Student: The target is a transcriptional regulator protein from Alphaproteobacteria: MDKRSPVRPDSPARPDIEDKTQAERAYRLMREDIVTGALPPDLKLKIEMLRDRYQIGAGPLREALARLSGEYLVQMQGQRGFVVAPMSATDAREIGHLRKIFEADALAQSIPAGDVAWEERVITTYHRLERLELADRQGVEQMSEWERLNHDFHEALVSACASTWLLRMRAMMFRHHERYRRLSRAKTVMTRDIHLEHRALLDAALDRNVDRAAEVIRRHIEHTTNAVVVALARDPDARLWEQATGTD

The starting design is a 69-residue minibinder: MEEEFDEFWDPEEGRINFEGAYDRLLAGFREDREELGADLSEEELREIARLYYRYYLRRRRAAEEAAEE

Modelled complex:
């Protein structure tokens, strides 16, 4: 064994590890572009285009597309391959309706089961969200951070729910509703009304008032759904995502 | 439960000893910082503990009202 051989710079990782790393990278890049509208609804996702866009090999890209398909962010369109999931006011209403059902039921299971650790998670995530919502800044970075903190707060609220399937379904509806919120970004999601709804959720959760929590979460989700539907209706002949990405 | 409330109750003031209850809550958040968020500052922990203390008071008042009936 010759230990004096020069070490080659940039020695490649093992091929199967590199593929998994690149597949995870491809998944995250495509997911972000789908959610922000840089890959707009209905776009046909050709491997050749994705290779040029991300500088990632075909194998990792196909693996990432399969994962996105399992999350319903892309659809297989017969023999033609993958298409970015469509968006519509009708779909937004259906997502909102299902989200109300799953979120209210998850809260009804979580709130009676929550212990001190659960209370700490709920109030800590609320505080971080509150600080951002009360800050005097608006912008794309702030909206991305708001979505993360909003996710963390709602996740904490349902975290004592023992039903794994309910939590999976809730999480899927939450992600699709997030996509709609981000694409309808022209209307602010950091309004005083939304902030007051988050405070009402905190109050209901820590007071262990399940009926009040269910009432507030349903109203909260309906408020978001209505804002999204209004945003989608503003220009029914032009895609909202084209305006969000500056393609006009 | 009654012992926990009595520990912080101040009979001379006729109310909960805020500093005792607050210090206990804050110590809990300090102990759990890594799980809650390693980047939480001491100021944030104090603010969170003060917010949580509001719910502790609500729970105490509800228990006192139930006992009066």
């Amino acid at each position: 064994m010759d230990k004096r051989s020069p070490v080659r710079p940039d020695s490649p990782a093992r091929p199967d590890i590199e593929d998994k790393t690149q597949a995870e990278r491809a998944y995250r890049l495509m997911r972000e572009d789908i959610v922000t509208g840089a890959l707009p609804p209905d776009l046909k996702l050709k491997i050749e285009m994705l290779r040029d866009r991300y500088q990632i090999g075909a194998g990792p890209l196909r693996e990432a597309l399969a994962r996105l398909s399992g999350e319903y962010l892309v659809q297989m369109q017969g023999q033609r391959g993958f298409v970015v999931a469509p968006m519509s006011a009708t779909d937004a209403r259906e997502i909102g309706h299902l989200r109300k059902i799953f979120e209210a039921d998850a809260l009804a299971q979580s709130i009676p089961a929550g212990d001190v650790a659960w209370e700490e998670r709920v109030i800590t995530t609320y505080h971080r969200l509150e600080r951002l919502e009360l800050a005097d800044r608006q912008g794309v970075e702030q909206m991305s951070e708001w979505e993360r903190l909003n996710h963390d707060f709602h996740e904490a609220l349902v975290s004592a729910c023992a039903s794994t399937w309910l939590l999976r379904m809730r999480a899927m509806m939450f992600r699709h509703h997030e996509r709609y919120r981000r694409l309808s970004r022209a209307k602010t999601v950091m309004t005083r009304d939304i902030h007051l709804e988050h405070r009402a959720l905190l109050d209901a959760a820590l007071d262990r008032n399940v009926d009040r929590a269910a009432e507030v979460i349903r109203r909260h989700i309906e408020h978001t759904t209505n804002a999204v539907v209004v945003a989608l209706a503003r220009d029914p002949d032009a895609r909202l995502w084209e305006q969000a990405t500056g393609t006009d | 439960m009654e012992e926990e409330f009595d520990e912080f109750w101040d009979p001379e003031e006729g109310r909960i000893n805020f500093e005792g209850a607050y210090d206990r809550l804050l110590a809990g958040f300090r102990e759990d910082r890594e799980e809650l968020g390693a980047d939480l500052s001491e100021e944030e922990l104090r603010e969170i503990a003060r917010l949580y203390y509001r719910y502790y008071l609500r729970r105490r008042r509800a228990a006192e009202e139930a006992a009066e009936e």

How does it sit on the target?

Tutor: Every structure and outcome here is computed, and none has been tested experimentally. Residues numbered above 69 always belong to the target.

The binder lays two helices against a helical surface. From helix 2, I48, L51, Y52 and Y55 surround target I123, while E44, R58 and R59 form salt bridges. From helix 1, F29 and L36 rest against target E120, and D32 sits close to that same acid. The connecting loop reaches target R128.

Student: What does E44K/R59Y do in the first round?

Tutor: Predicted binding is greatly reduced, and the variant has no reliable pose. Binder E44 originally pairs with target R131, and R59 with target E119. Reversing one charge and removing the other probably costs both salt bridges, though their effects cannot be separated.

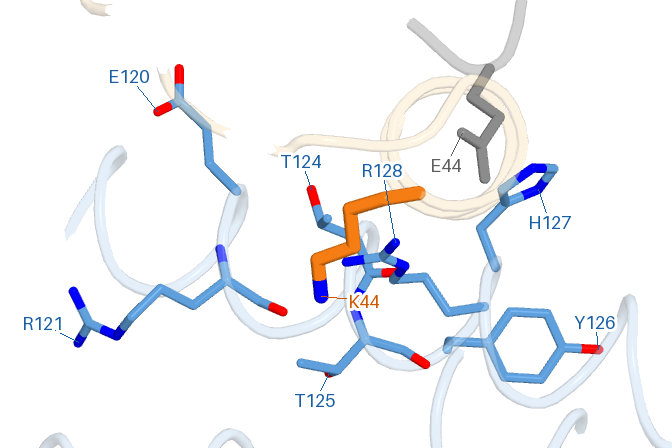
E44K overlaid on the earlier pose near target H127 and R128, with the old side chain gray, the new one orange and target residues blue. The close-ups each come from a single predicted structure, whose polar contacts are dashed; some don't hold up in repeat predictions, and the text doesn't count them.

Student: And I48K/R58L?

Tutor: The calculation strongly disfavors it and cannot place the binder with confidence. Lysine puts a charge where I48 fits against target I123, T124 and H127, a spot that seems to suit a nonpolar chain. Leucine cannot replace the salt bridges from R58 to target D203 and D207.

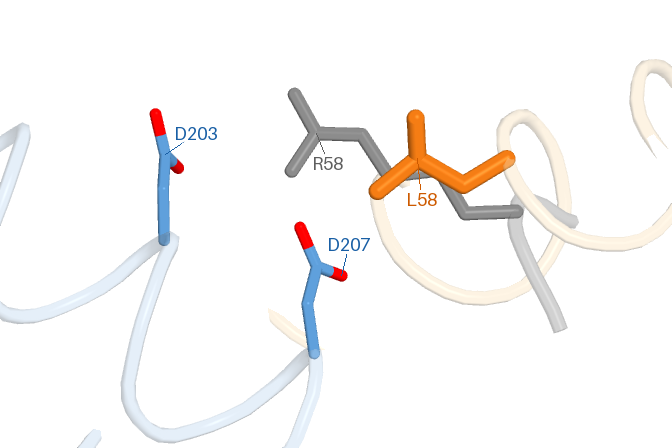
R58L overlaid on the earlier pose beside target D203 and D207.

Student: How does E47D/L51A/R59D fare?

Tutor: Predicted binding falls sharply, with no dependable pose. Aspartate shortens the side chain that hydrogen-bonds to target H127, and alanine removes most of the one covering I123 and Y126. R59D would also face target E119 with a like charge. Any of these could contribute.

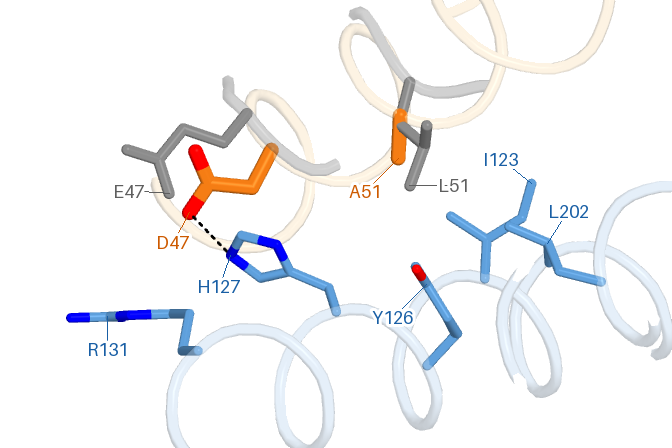
L51A and E47D with target I123, Y126 and H127.

Student: What about F29Y/D32N on helix 1?

Tutor: It is heavily disfavored. Y29 still meets target E120 but loses the phenylalanine's contact with I123. N32 removes a like charge near E120 yet finds no steady partner. Binder L36 and L40 also lose some packing, so this side of the interface may loosen.

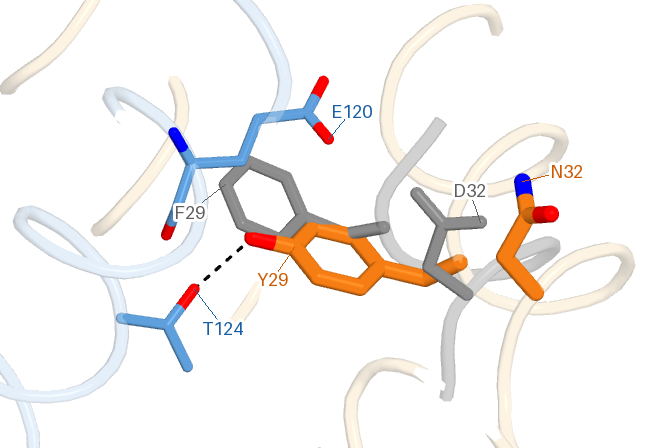
F29Y and D32N near target E120 and T124, with the old binder overlaid on the new pose.

Student: What happens with I48M/R54Y?

Tutor: Predicted binding is improved, and this becomes the current lead. M48 covers the same target residues as isoleucine, I123, T124 and H127, and its flexible, unbranched chain may fit them better. Y54 just grazes target R199, whereas R54 has no steady contact.

Elsewhere, binder L25 gains target E120 and D32 gains R121, while L36 loses packing and D39 loses its salt bridge to R128. Neither mutation can take the credit alone, and both carry forward.

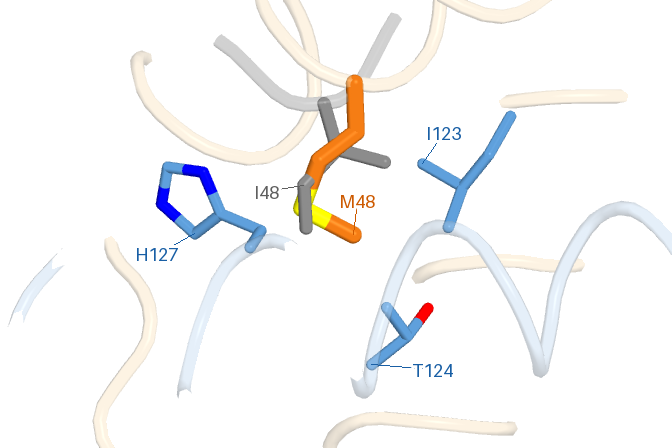
I48M with target I123, T124 and H127.

Student: From that lead, what does L25K/G28T/L36Y give?

Tutor: A large reduction in predicted binding, without a trustworthy pose. In the lead, L25 lies against target E120, G28 brushes it, and L36 lightly touches the stretch from R121 to R128. Larger side chains at 28 and 36 might crowd helix 1 away.

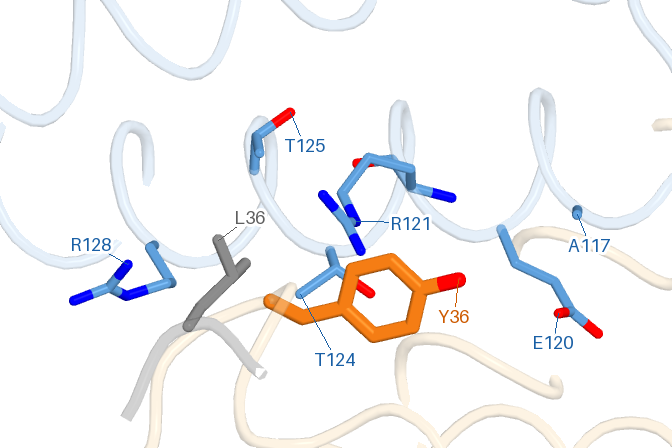
L36Y overlaid on the earlier pose near target R121, T124, T125 and R128.

Student: And M48L/Y52H?

Tutor: The pair is strongly disfavored. L48 keeps methionine's partners, and H52 keeps the hydrogen bond to target E119 and contact with I123, although it no longer reaches V116. Binder L25 and D32 lose contacts with target E120 and R121. The modest changes at the mutated sites do not readily explain so large a drop.

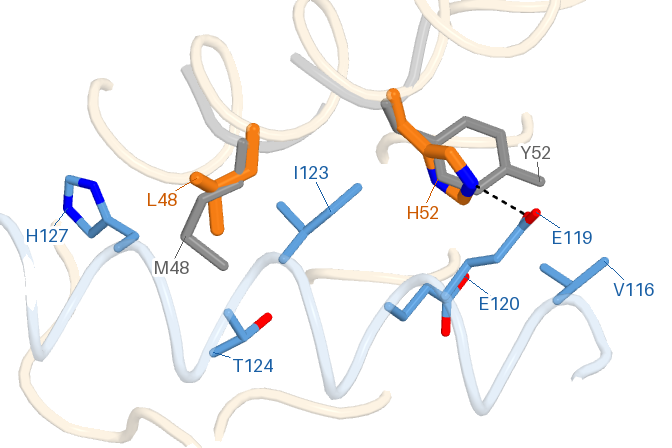
Y52H and M48L with target V116, E119, I123 and H127.

Student: How about L36E/Y52F/R59K?

Tutor: Predicted binding is much reduced, and the placement is uncertain. Phenylalanine lacks the hydroxyl that Y52 offers target E119, and lysine has less reach than the R59 that pairs with the same acid. Both links may weaken together. E36 also adds charge where leucine makes only light contact.

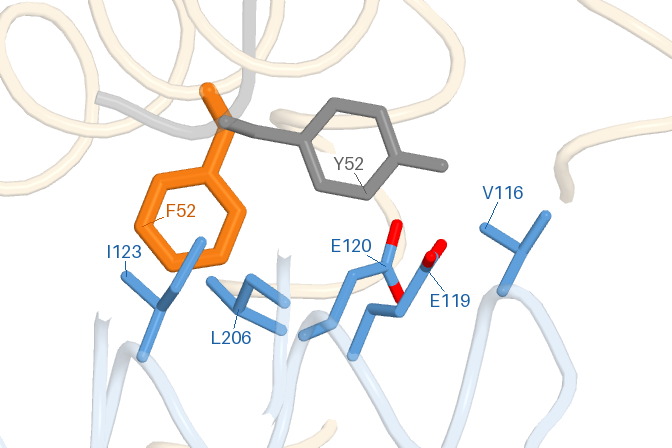
Y52F overlaid on the earlier pose near target V116, E119 and I123.

Student: What comes of L36Y/A38S/R59L?

Tutor: It is disfavored by a wide margin, and no convincing pose emerges. Leucine cannot maintain the salt bridge from R59 to target E119. Tyrosine adds bulk at 36, and serine makes the small residue against target R128 more polar. The lost bridge is one plausible cause.

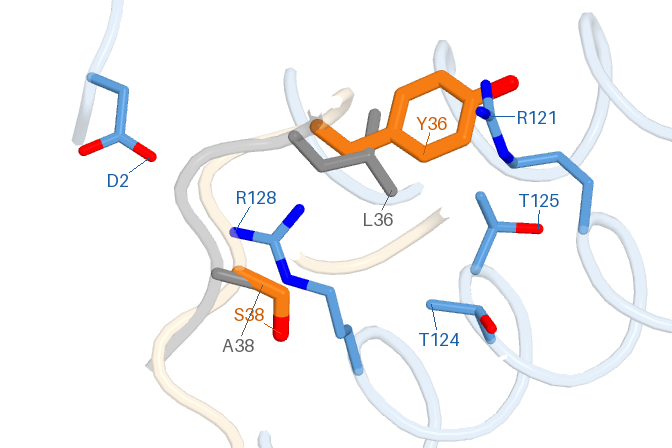
L36Y and A38S overlaid on the earlier pose near target R121, T124 and R128.

Student: And D39S/Y55F?

Tutor: Predicted binding drops steeply. F55 still lies against target L202, D203 and L206, but loses the tyrosine's hydrogen bonds to R199 and D203. S39 only skims target R131, where D39 has a backbone hydrogen bond. This suggests that the polar links matter even when the ring's packing survives.

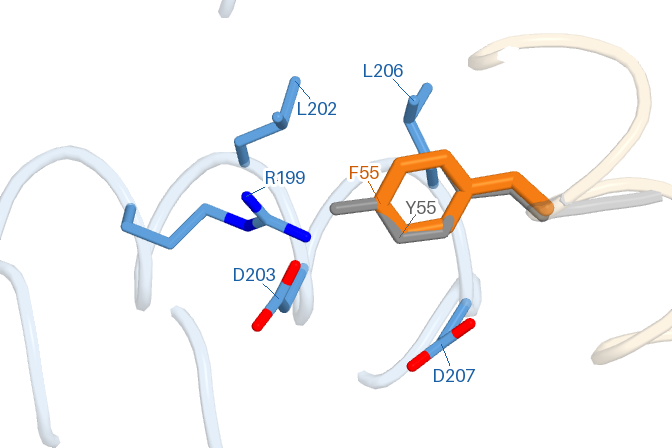
Y55F with target R199, L202, D203 and L206.

Student: What does the calculation make of E7I/L36I/Y54M?

Tutor: It strongly disfavors them. I7 loses a faint touch on target V116, and M54 stays as marginal to R199 as tyrosine. I36 actually gains packing with target T124 and a backbone hydrogen bond to R128. However, binder D32 loses its hydrogen bond to T124 and Y52 leaves V116. These mixed changes give no clear explanation.

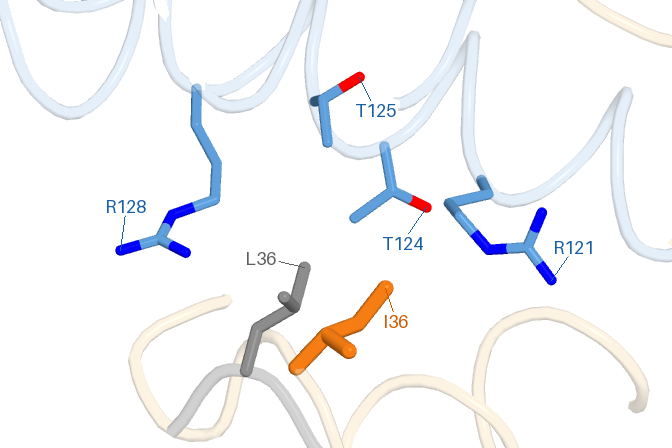
L36I with target R121, T124, T125 and R128.

Student: How does E7Y/E44A/Y52E turn out?

Tutor: Predicted binding is greatly reduced, leaving no credible pose. Alanine gives up the links from E44 to target H127 and R131. Glutamate at 52 replaces a ring lying on target V116 and I123 with a negative charge beside E119, which probably repels it. Binder position 7 has little contact to lose.

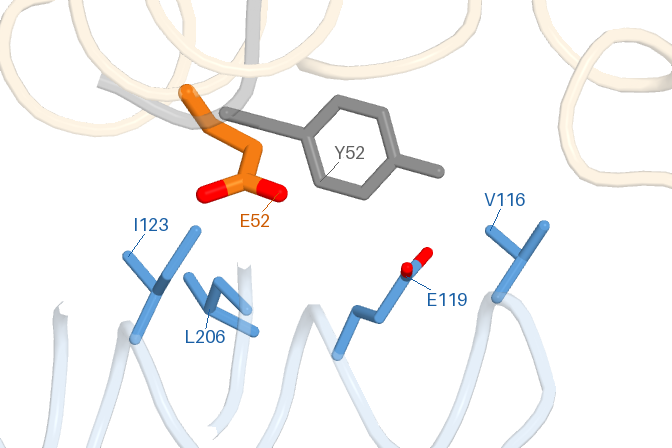
Y52E overlaid on the earlier pose near target V116, E119 and I123.

Student: What about R24Y/L25R/A38Q?

Tutor: That set is heavily disfavored. R25 trades leucine's packing for a salt bridge with target E120, but Y24 loses a light touch there, and Q38 grazes T124 instead of resting on R128. Binder D32 also loses its links to target R121. The new bridge apparently does not repay those losses.

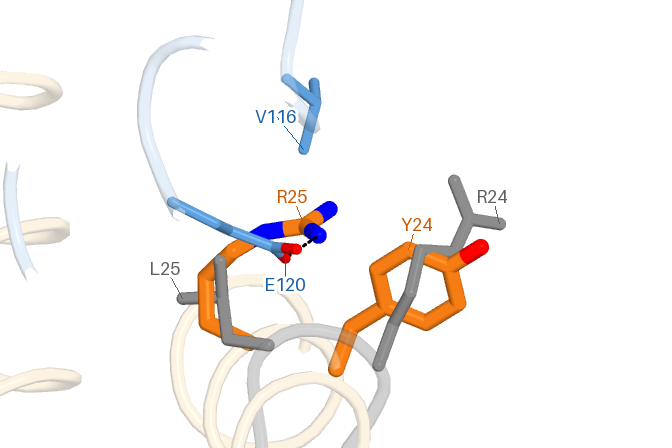
L25R and R24Y near target V116 and E120.

Student: And G37H/A38R/Y55N?

Tutor: There is a large fall in predicted binding, and the pose is unresolved. Asparagine is probably too short and polar to replace Y55 across target L202, D203 and L206. In the loop, R38 would bring positive charge near target R128, and losing G37, which has no steady contact, may restrict the backbone.

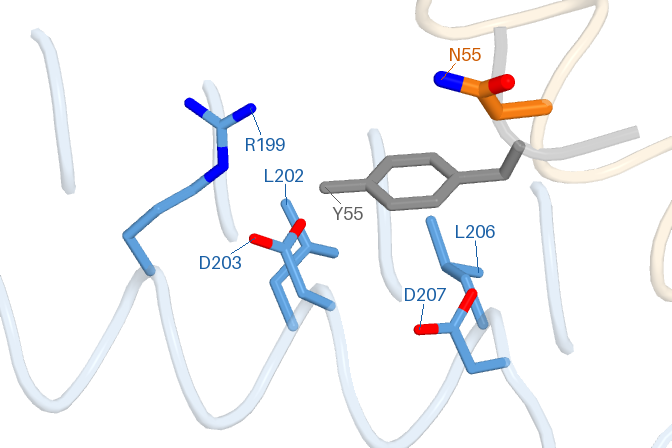
Y55N with target R199, L202, D203 and L206.

Student: What happens with F29Y/D32H/Y52H?

Tutor: The calculation favors it, so all three mutations join the current lead. H32 hydrogen-bonds to target E120, replacing an aspartate that engages R121 and T124 but sits near E120's like charge. Y29 keeps E120 and loses I123, while H52 keeps E119 and I123 and loses V116. Binder L36 regains packing and D39 its bridge to target R128, as L25, E35 and A38 give up contacts.

F29Y and Y52H each appear earlier in a disfavored combination, so context seems to matter. Giving E120 a partner in H32 is an appealing explanation, but no variant isolates it.

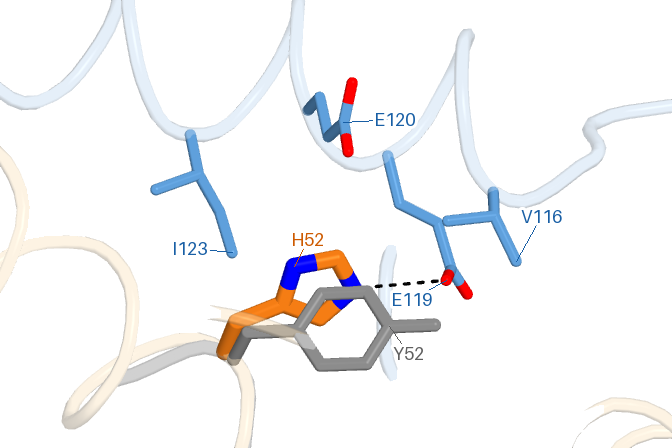
Y52H with target V116, E119, E120 and I123.

Student: From this lead, what does E2P/E44D do?

Tutor: Predicted binding is essentially unchanged, and the lead stays as it is. Binder position 2 has no steady target contact either way. D44 retains the hydrogen bond and packing with target H127 and the salt bridge with R131, so the shorter acid appears sufficient.

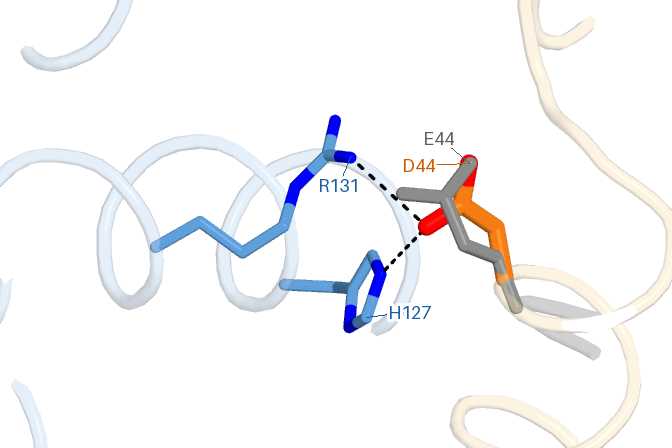
E44D with target H127 and R131.

Student: How about L36T/H52N/R59Y?

Tutor: It is strongly disfavored, with no reliable placement. Threonine offers less nonpolar surface than L36 to target E120, R121 and T124. Asparagine removes the ring against target E119 and I123, and tyrosine removes the charge paired with E119. Several parts of the interface probably weaken at once.

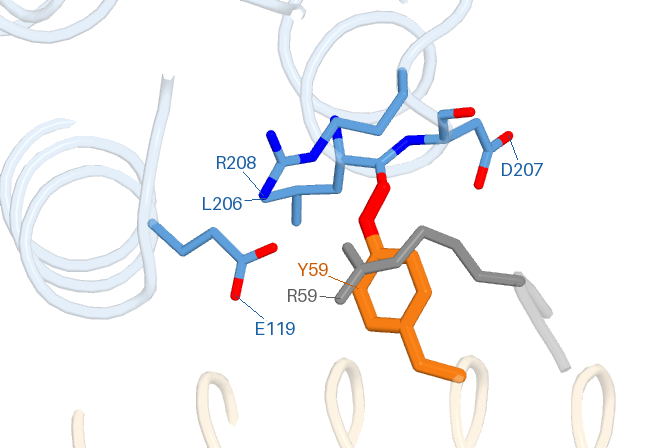
R59Y with target E119, L206, D207 and R208.

Student: And Y29F/E47N/R59N?

Tutor: Predicted binding is sharply reduced. F29 recovers target I123, while N47 loses a slight touch on H127. N59 keeps the hydrogen bond to the backbone of target L206 but loses the E119 salt bridge. Binder D39 gains a bridge to target R131, but L36, L40 and Y55 lose contacts. The missing arginine is a reasonable suspect, though it never changes alone.

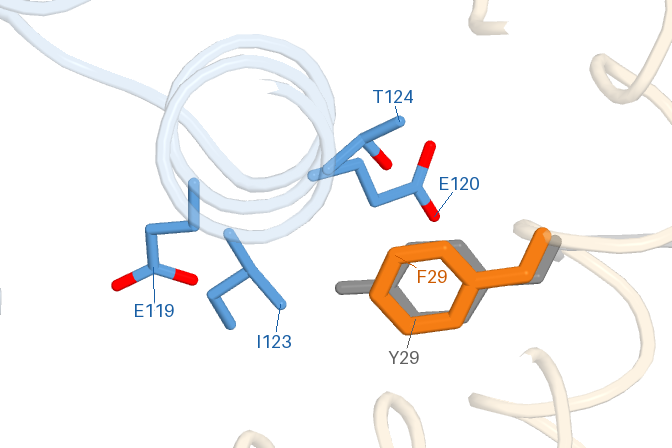
Y29F with target E119, E120, I123 and T124.

Student: Which design comes out best overall?

Tutor: The one carrying F29Y/D32H/I48M/Y52H/R54Y, which has a confidently modelled interface and improved predicted binding over the start: MEEEFDEFWDPEEGRINFEGAYDRLLAGYREHREELGADLSEEELREMARLHYYYYLRRRRAAEEAAEE

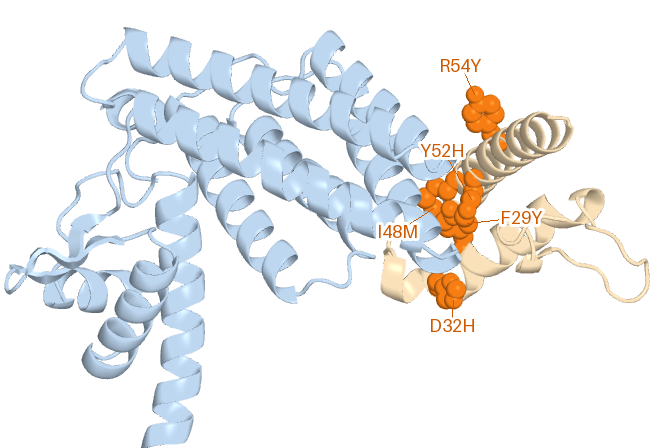
The whole final complex, with the target pale blue, the binder pale orange and side chains that differ from the start as orange spheres.

Student: So what does this target want from a binder?

Tutor: The predictions favor a helix that covers the patch around target I123 and meets the surrounding charges with suitable partners. On the binder, that means nonpolar M48 and L51, a ring at 52 that can hydrogen-bond to target E119, and tyrosine at 55 to cover L202 and L206 while bonding to R199 and D203. Flanking these, they favor an acid of either length at 44 for target H127 and R131, and arginines at 58 and 59 for D207 and E119. On helix 1 and the loop, the preferred combination sets Y29, H32 and L36 against target E120, with D39 paired to R128.

They disfavor combinations that put a charge at 48 or 52, shrink L51, strip the hydroxyl from Y55, remove the acid at 44, or replace L36, R58 or R59. Because every round changes several residues, these preferences are firmer for the combinations than for any single position.